A tryptophan on one of the target's helices, with a glutamate and a glutamine a few residues farther along, marked the site approached by this nanobody. The target was a helix-turn-helix DNA binding domain protein from Stormageddonvirus, and the sequence used may represent only one domain of it. All structures and effects on binding described here were computed, and none was measured.

Target: MTATITEVSPQTVATARRALALIASEQRLIGYAEFGDLLTALGVEGVPPREHYSLRSRYLGHVLGAVGLENGRRGEPLLTAIVRHVVNGKLAEVNPKGYAWPVEQVYGLELSSNSAVAHSHREAERCHAHQWVL

Starting nanobody: QVQLVESGGGLVQAGGSLRLSCAASGFSLSDVQTRWYRQAPGKEREWVAAIIVLGDRTYYADSVKGRFTISRDNAKNTVYLQMNSLKPEDTAVYYCNVNLRIDWDDTEDYWGQGTQVTVSA

The two are predicted to dock like this:
């Protein structure tokens, strides 16, 4: 069975990148679920609703992967580093496997779960220090 | 449908050159890193070279540095491996490889069929 690459529209990637760049410029992080709500509020069509958790998680992962690749093509820090799980109402860590993939494509690194988390902290600092052009 | 097709292998004398091609379809090679691997008879598949997304930077196994060059032509969606100063120990089947996201927490390696390179003494 041939696996299919899920393609996210260029418009969705651009909207997502700009939204995350604004959050980064404000020295903030954002939760995964809030990120999905933000995309819907910004007019991105096709974001699965919260009650369809598995579909929503899959879709948002593809959006974030595409944003990370776009950051790489532009020579920017990967904004995927500022999107985190929320545990007990508090921002926690990235999803290590989901975060690692675009990093590996862009930087050529091989990351374990622990090294992916560590890398995400340094990359978030780069995102917060970067002067974003929106 | 994702597909990788290697070509350009053949028989060459030591000291000669070959250029291998890896033509991709179903995705863009500019979106992911591409790696070359090789496998000699009775041996494990080994990494040879990579070209990554950031600035099209390239990396090589120590055994091929200075002799092999990986490059990419985005218009043709093709990655190349220029092999110079070939040695008998370079004899192997050469494969190109990408790792693509199939789900946010799941990825899959794709390989071409391979192309045989034989270097005679």
């Amino acid at each position: 069975m041939t696996a299919t690459i899920t393609e996210v529209s260029p418009q969705t990637v651009a909207t997502a990148r700009r939204a995350l760049a604004l959050i980064a410029s404000e020295q903030r992080l954002i939760g995964y679920a809030e990120f999905g709500d933000l995309l819907t509020a910004l007019g991105v069509e096709g974001v699965p609703p919260r009650e369809h958790y598995s579909l929503r998680s899959r879709y948002l992962g593809h959006v974030l992967g595409a944003v990370g690749l776009e950051n790489g093509r532009r020579g920017e820090p990967l904004l995927t580093a500022i999107v985190r799980h929320v545990v007990n109402g508090k921002l926690a860590e990235v999803n290590p496997k989901g975060y690692a993939w675009p990093v590996e494509q862009v930087y050529g690194l091989e990351l374990s779960s622990n090294s992916a988390v560590a890398h995400s902290h340094r990359e978030a600092e780069r995102c917060h220090a970067h002067q974003w052009v929106l | 449908q994702v597909q990788l097709v290697e070509s350009g292998g053949g028989l060459v004398q030591a000291g000669g050159s070959l250029r291998l091609s890896c033509a991709a379809s179903g995705f863009s090679l500019s979106d992911v890193q591409t790696r070359w691997y090789r496998q000699a008879p009775g041996k494990e598949r080994e990494w040879v070279a990579a070209i990554i997304v950031l600035g099209d930077r390239t990396y090589y196994a120590d055994s091929v540095k200075g002799r092999f060059t990986i490059s990419r032509d985005n218009a043709k969606n093709t990655v190349y491996l220029q092999m110079n100063s070939l040695k008998p120990e370079d004899t192997a089947v050469y494969y190109c490889n990408v790792n693509l996201r199939i789900d946010w927490d799941d990825t899959e390696d794709y390989w071409g069929q391979g192309t045989q390179v034989t270097v005679s003494a």

Residues are numbered sequentially along each chain, without an antibody numbering scheme. In the starting model, that tryptophan, target W101, met binder V32 from CDR1 and N99, R101 and T107 from CDR3. CDR2 lay against target Q105, V106 and Y107, while binder D31 and D103 formed salt bridges with target R73 and R58, respectively. Each mutant was made from the incumbent, the best design so far, and compared with it. Replacements always refer to the binder.

## Mutant 1: G26D/D103E

The thing to know about G26D/D103E is that it left the predicted interaction with the target about the same. Binder G26 had only grazed target I5, and the aspartate found no steady partner. Binder E103 kept the salt bridge to target R58 but lost the aspartate's packing against it, and a backbone hydrogen bond from binder D105 to target K97 disappeared. The charge pair evidently tolerated a longer side chain. The starting design remained the incumbent.

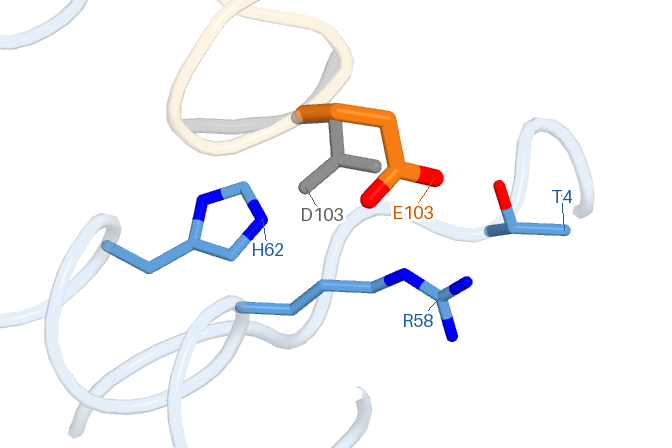
D103E beside target T4, R58 and H62, with the old side chain gray, the new one orange and target residues blue. Each close-up shows one of several predicted models, with close polar atoms joined by dashes; the description keeps to bonds found in a majority of the models.

## Mutant 2: L54M/R101Y

According to the prediction, L54M/R101Y bound the target worse than the incumbent. Binder L54 had rested against target V106 and Y107, with a backbone hydrogen bond to V106. Binder R101 had lain against target H62 and W101 and hydrogen-bonded to the backbone of G98. The mutant could not be placed reliably, so its contacts were unknown. A rigid tyrosine ring may have fitted poorly where a flexible arginine had been, but the methionine could also have contributed.

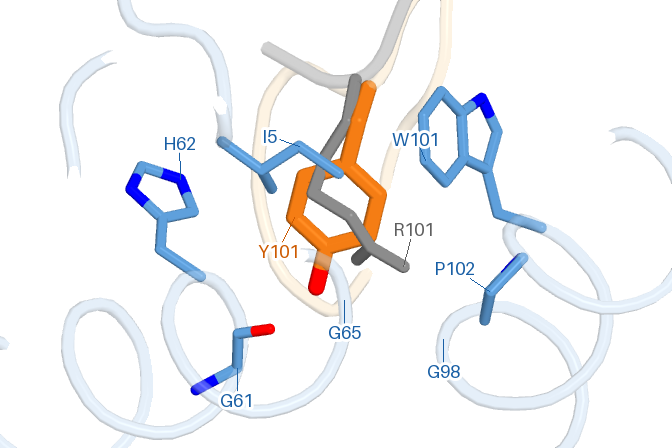
R101Y among target I5, G61, H62, G65, G98, W101 and P102.

## Mutant 3: V32H/T107E

For the binder, V32H/T107E meant weaker predicted binding. Both original side chains were small, branched and in contact with target W101. No dependable arrangement emerged for the mutant, although a larger polar ring and a charged carboxylate were plausibly poor substitutes beside the indole.

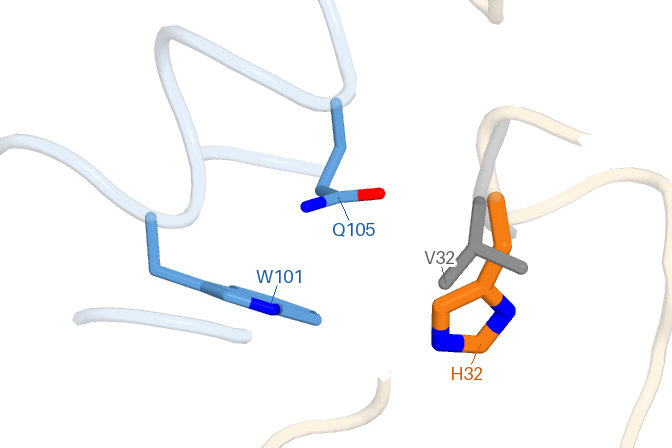
V32H laid onto the earlier design's pose, near target W101 and Q105.

## Mutant 4: S30R/D31G

In mutant S30R/D31G, predicted target binding was diminished. Binder S30 had brushed target R73, and D31 had formed a salt bridge with it. The replacements removed the acid and put a positive charge next door, an unpromising combination opposite an arginine. This explanation remained an inference, because the modelled complex was uncertain.

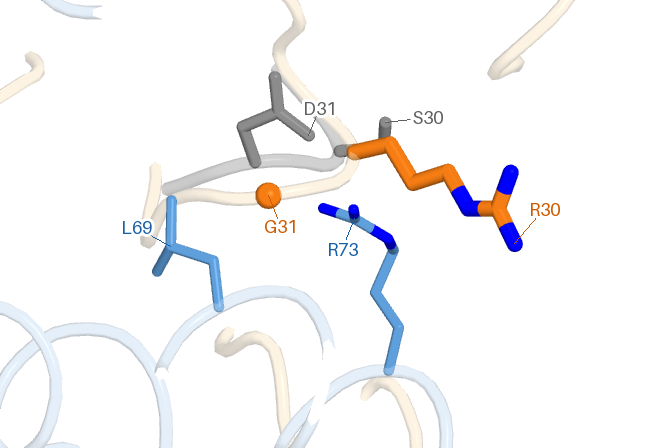
S30R and D31G near target L69 and R73.

## Mutant 5: L100Y/E108L

The main point about L100Y/E108L is that it weakened the predicted interaction. Binder L100 had made a hydrophobic contact with target I5, whereas E108 had no steady partner on the target. The tyrosine may have been too bulky, or the loss of the glutamate may have altered the loop. With no trustworthy pose, the contacts could not settle the matter.

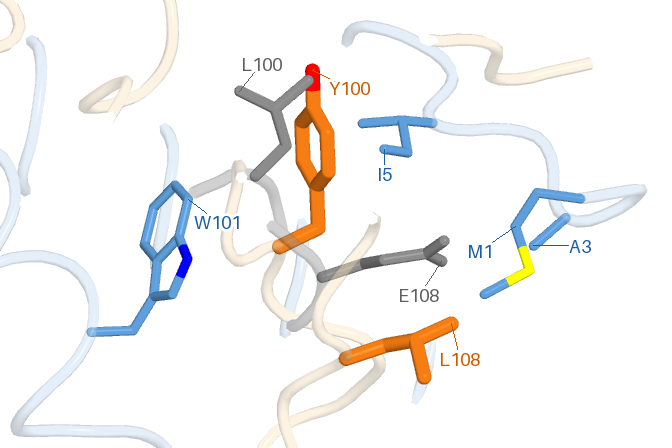
L100Y and E108L with target M1, A3, I5 and W101.

## Mutant 6: I52W/L54D

The I52W/L54D variant was predicted to bind worse than the incumbent. Both original aliphatic residues had covered target V106 and Y107. The mutant's position was unresolved, but tryptophan demanded much more room, and aspartate would have paid a penalty for shedding water against this hydrophobic patch.

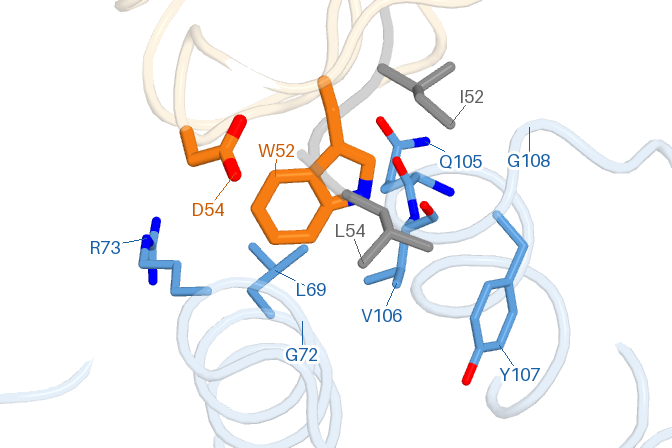
I52W and L54D near target L69, G72, R73 and Q105 through G108.

## Mutant 7: L54Y/N99M

L54Y/N99M made the nanobody a poorer binder in the model. Binder N99 had hydrogen-bonded to target W101 through both its backbone and its side chain, and methionine lacked the amide for the latter. Tyrosine also put a large ring where L54 had met target V106 and Y107. Either could have mattered, and no reliable complex was available to distinguish them.

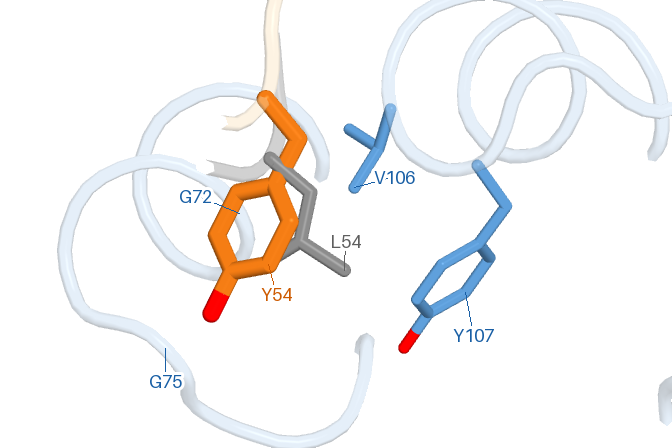
L54Y beside target G72, G75, V106 and Y107.

## Mutant 8: D31Y/I52F

With D31Y/I52F, computed target binding was reduced, and the pose was doubtful. The tyrosine could not reproduce the salt bridge to target R73. Phenylalanine kept binder position 52 hydrophobic but presented a different shape to target V106 and Y107. Both mutants lacking D31 had now fared worse, though each carried another replacement.

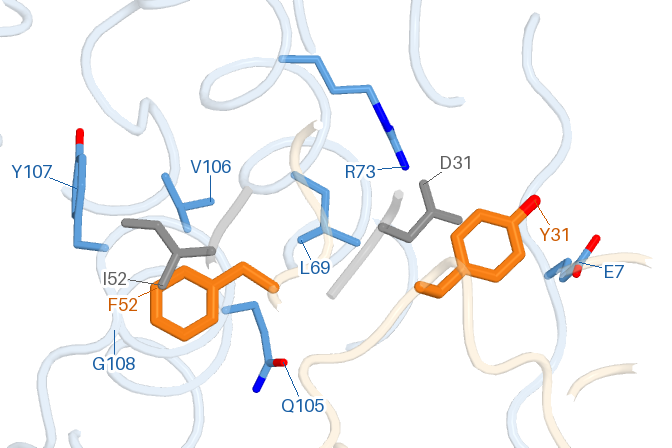
D31Y and I52F with target E7, L69, R73 and Q105 through G108.

## Mutant 9: L54I/R101Y

The effect of L54I/R101Y was to weaken the predicted interaction, again without a convincing placement. Isoleucine was a conservative substitute for the leucine against target V106 and Y107. Tyrosine, as in mutant 2, replaced the arginine beside target H62 and W101. Its recurrence made R101Y the likelier cause, although it was never tested alone.

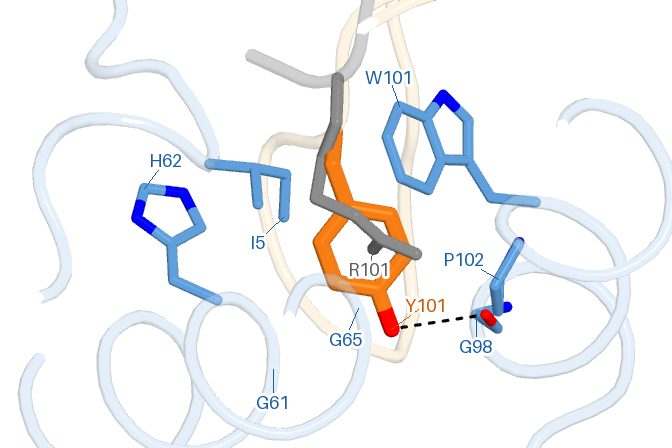
R101Y in this mutant, with target I5, G61, H62, G65, G98, W101 and P102.

## Mutant 10: N99D/L100F

By prediction, N99D/L100F bound less well than the incumbent. Aspartate kept the shape of binder N99, a partner of target W101, but introduced a negative charge near target E104. Phenylalanine enlarged the residue that had touched target I5. Repulsion and crowding were both plausible, but the model was too uncertain to show either.

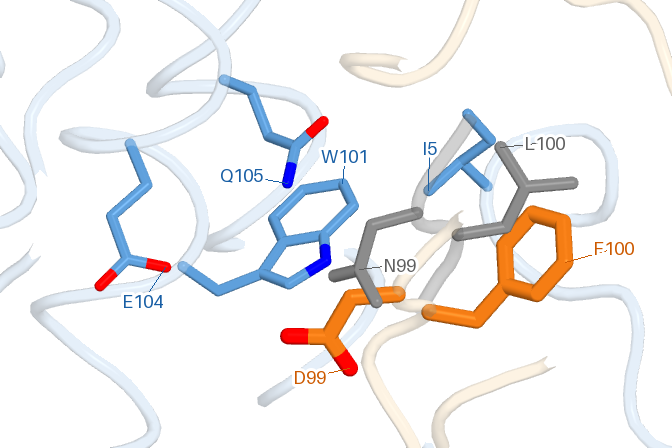
N99D and L100F near target I5, W101, E104 and Q105.

## Mutant 11: I52E/W104F

I52E/W104F left the binder with weaker expected binding and no well-defined pose. Glutamate brought a charge to the hydrophobic contact with target V106 and Y107. Phenylalanine offered less surface than binder W104, which had lain against target R58, G61 and N95. The starting design was still the incumbent.

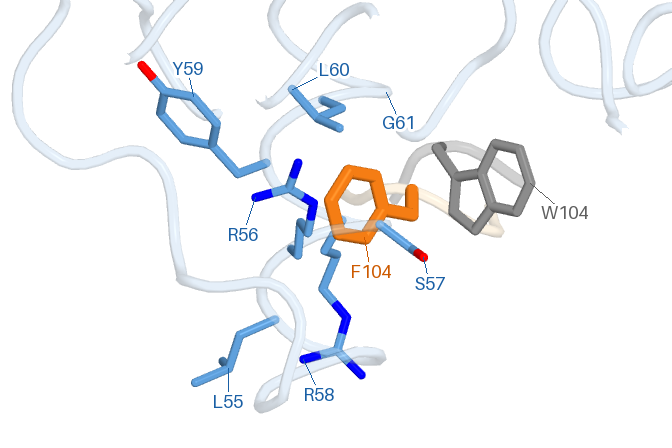
W104F laid onto the earlier design's pose, beside target L55 through G61.

## Mutant 12: R101M/D109R

In mutant R101M/D109R, predicted target binding was greatly enhanced. Binder M101 gave up the arginine's hydrogen bond to target G98, but kept contact with H62 and W101 and added G61. Its flexible, uncharged chain apparently suited this space. Binder D109 had made no steady contact, whereas R109 formed salt bridges with target E104 and E110, so the charge reversal complemented an acidic patch.

Neighboring contacts shifted too. Binder R35 reached target E110, N99 moved its side-chain hydrogen bond from target W101 to E104, and the backbone of binder I102 bonded to target H62. Binder L100 and I102 lost their packing against target I5 and A3, respectively. The gain belonged to the pair of replacements, and both were carried forward in the new incumbent.

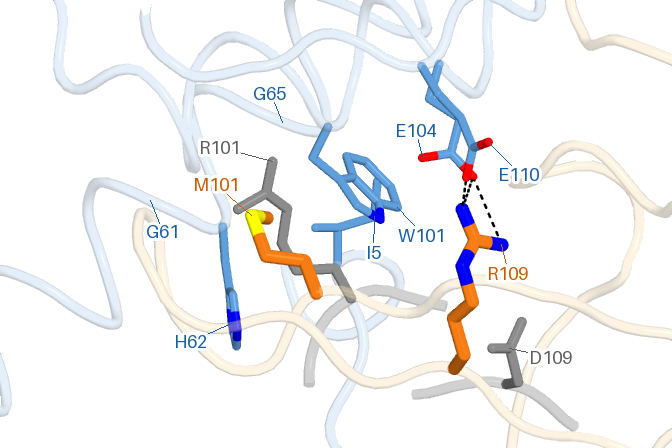
R101M and D109R with target I5, G61, H62, G65, W101, E104 and E110.

## Mutant 13: L54I/D105G

The thing to note about L54I/D105G is that it strengthened the predicted interaction. Binder I54 kept the packing against target V106 and reached G72, but lost Y107 and the backbone hydrogen bond to V106. Binder position 105 only skimmed target N95, K97 and G98, before and after. Elsewhere, binder D103 gained contact with target S57, and I52 lost target Y107.

These exchanges did not clearly explain the improvement, though glycine may have let CDR3 settle more easily. L54I was evidently acceptable in this background, consistent with the suspicion of R101Y in mutant 9. This mutant became the incumbent.

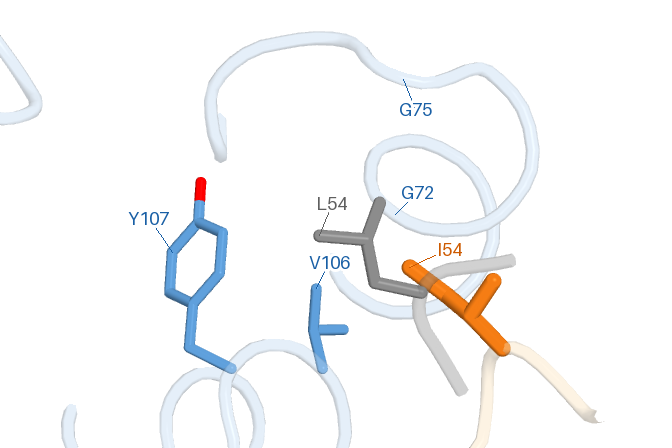
L54I beside target G72, G75, V106 and Y107.

## Mutant 14: Q33M/D103A

According to the model, Q33M/D103A bound better than the incumbent. Binder M33 lost the glutamine's hydrogen bond to the backbone of target E104, but kept its own backbone bond to Q105 and added packing against Q105 and G108. Binder D103 had by now been hydrogen-bonding to target S57 and the backbone of R58, without its original salt bridge. Alanine gave up those bonds while staying in contact with both residues.

Binder W104 gained a backbone hydrogen bond with target S57, perhaps because its smaller neighbor allowed a closer approach. Binder N99 and M101 lost packing against target E104 and H62, respectively. Close fit seemed to outweigh the lost polar contacts, and both replacements were kept.

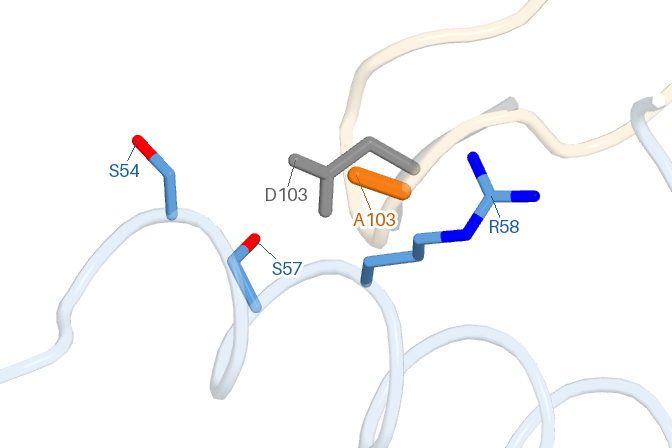
D103A near target S54, S57 and R58.

## Mutant 15: L100F/R109T

L100F/R109T made the nanobody bind far worse in the prediction. Binder F100 reached target T2, where the leucine had merely grazed target W101. Binder T109, short and uncharged, lost the salt bridges to target E104 and E110 and made no steady contact. Binder S30, D31 and M33 also lost a hydrogen bond to target R73, packing against L69 and packing against G108, respectively.

The missing salt bridges were the most direct explanation. However, every mutant with an aromatic residue at position 100 had fared worse, so L100F may have shared the blame. Neither replacement was kept.

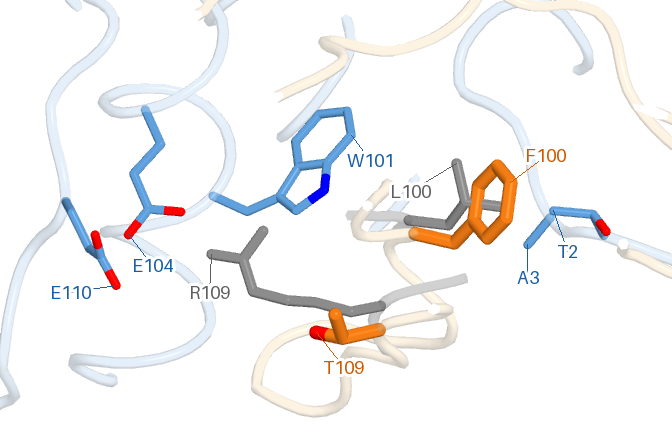
L100F and R109T with target T2, A3, W101, E104 and E110.

## What the predictions favored

The best design overall was mutant 14, carrying Q33M, L54I, R101M, D103A, D105G and D109R. Its modelled interface was confident, and its predicted binding was far better than that of the starting nanobody.

Final nanobody: QVQLVESGGGLVQAGGSLRLSCAASGFSLSDVMTRWYRQAPGKEREWVAAIIVIGDRTYYADSVKGRFTISRDNAKNTVYLQMNSLKPEDTAVYYCNVNLMIAWGDTERYWGQGTQVTVSA

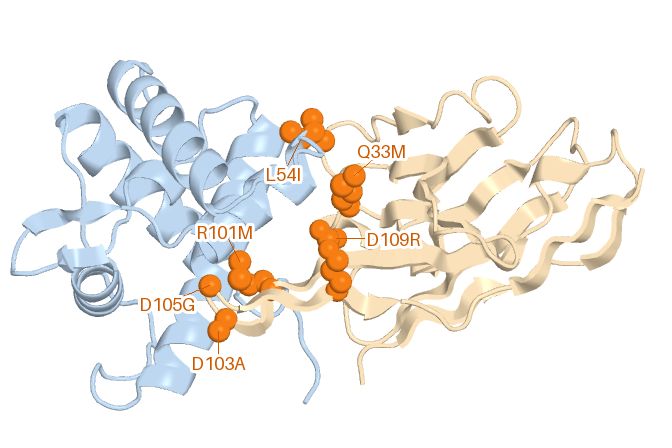
The whole final complex, with the target pale blue, the binder pale orange and side chains that differ from the start as orange spheres.

Around target W101, the predictions favored compact or flexible uncharged side chains: binder V32, T107 and M101, with N99 hydrogen-bonding to target W101 and E104. Charges were best matched to their opposites, with binder R35 and R109 facing target E104 and E110, and binder D31 facing target R73. Along target Q105, V106 and G108, the preferred partners were the nonaromatic hydrophobic residues M33, V53 and I54. A small residue at binder position 103 sufficed beside target S57 and R58. Next to it, binder W104 hydrogen-bonded to target Y32 and nestled among target G61, L64, T80, N95, G98, Y99 and P102, a setting suited to a large indole.

The changes to avoid were aromatic rings at binder positions 52, 54, 100 and 101, acids at 52, 54, 99 and 107, and loss of D31, W104 or R109. Because every replacement was tested with a partner, these remained inferences from paired changes in predicted binding.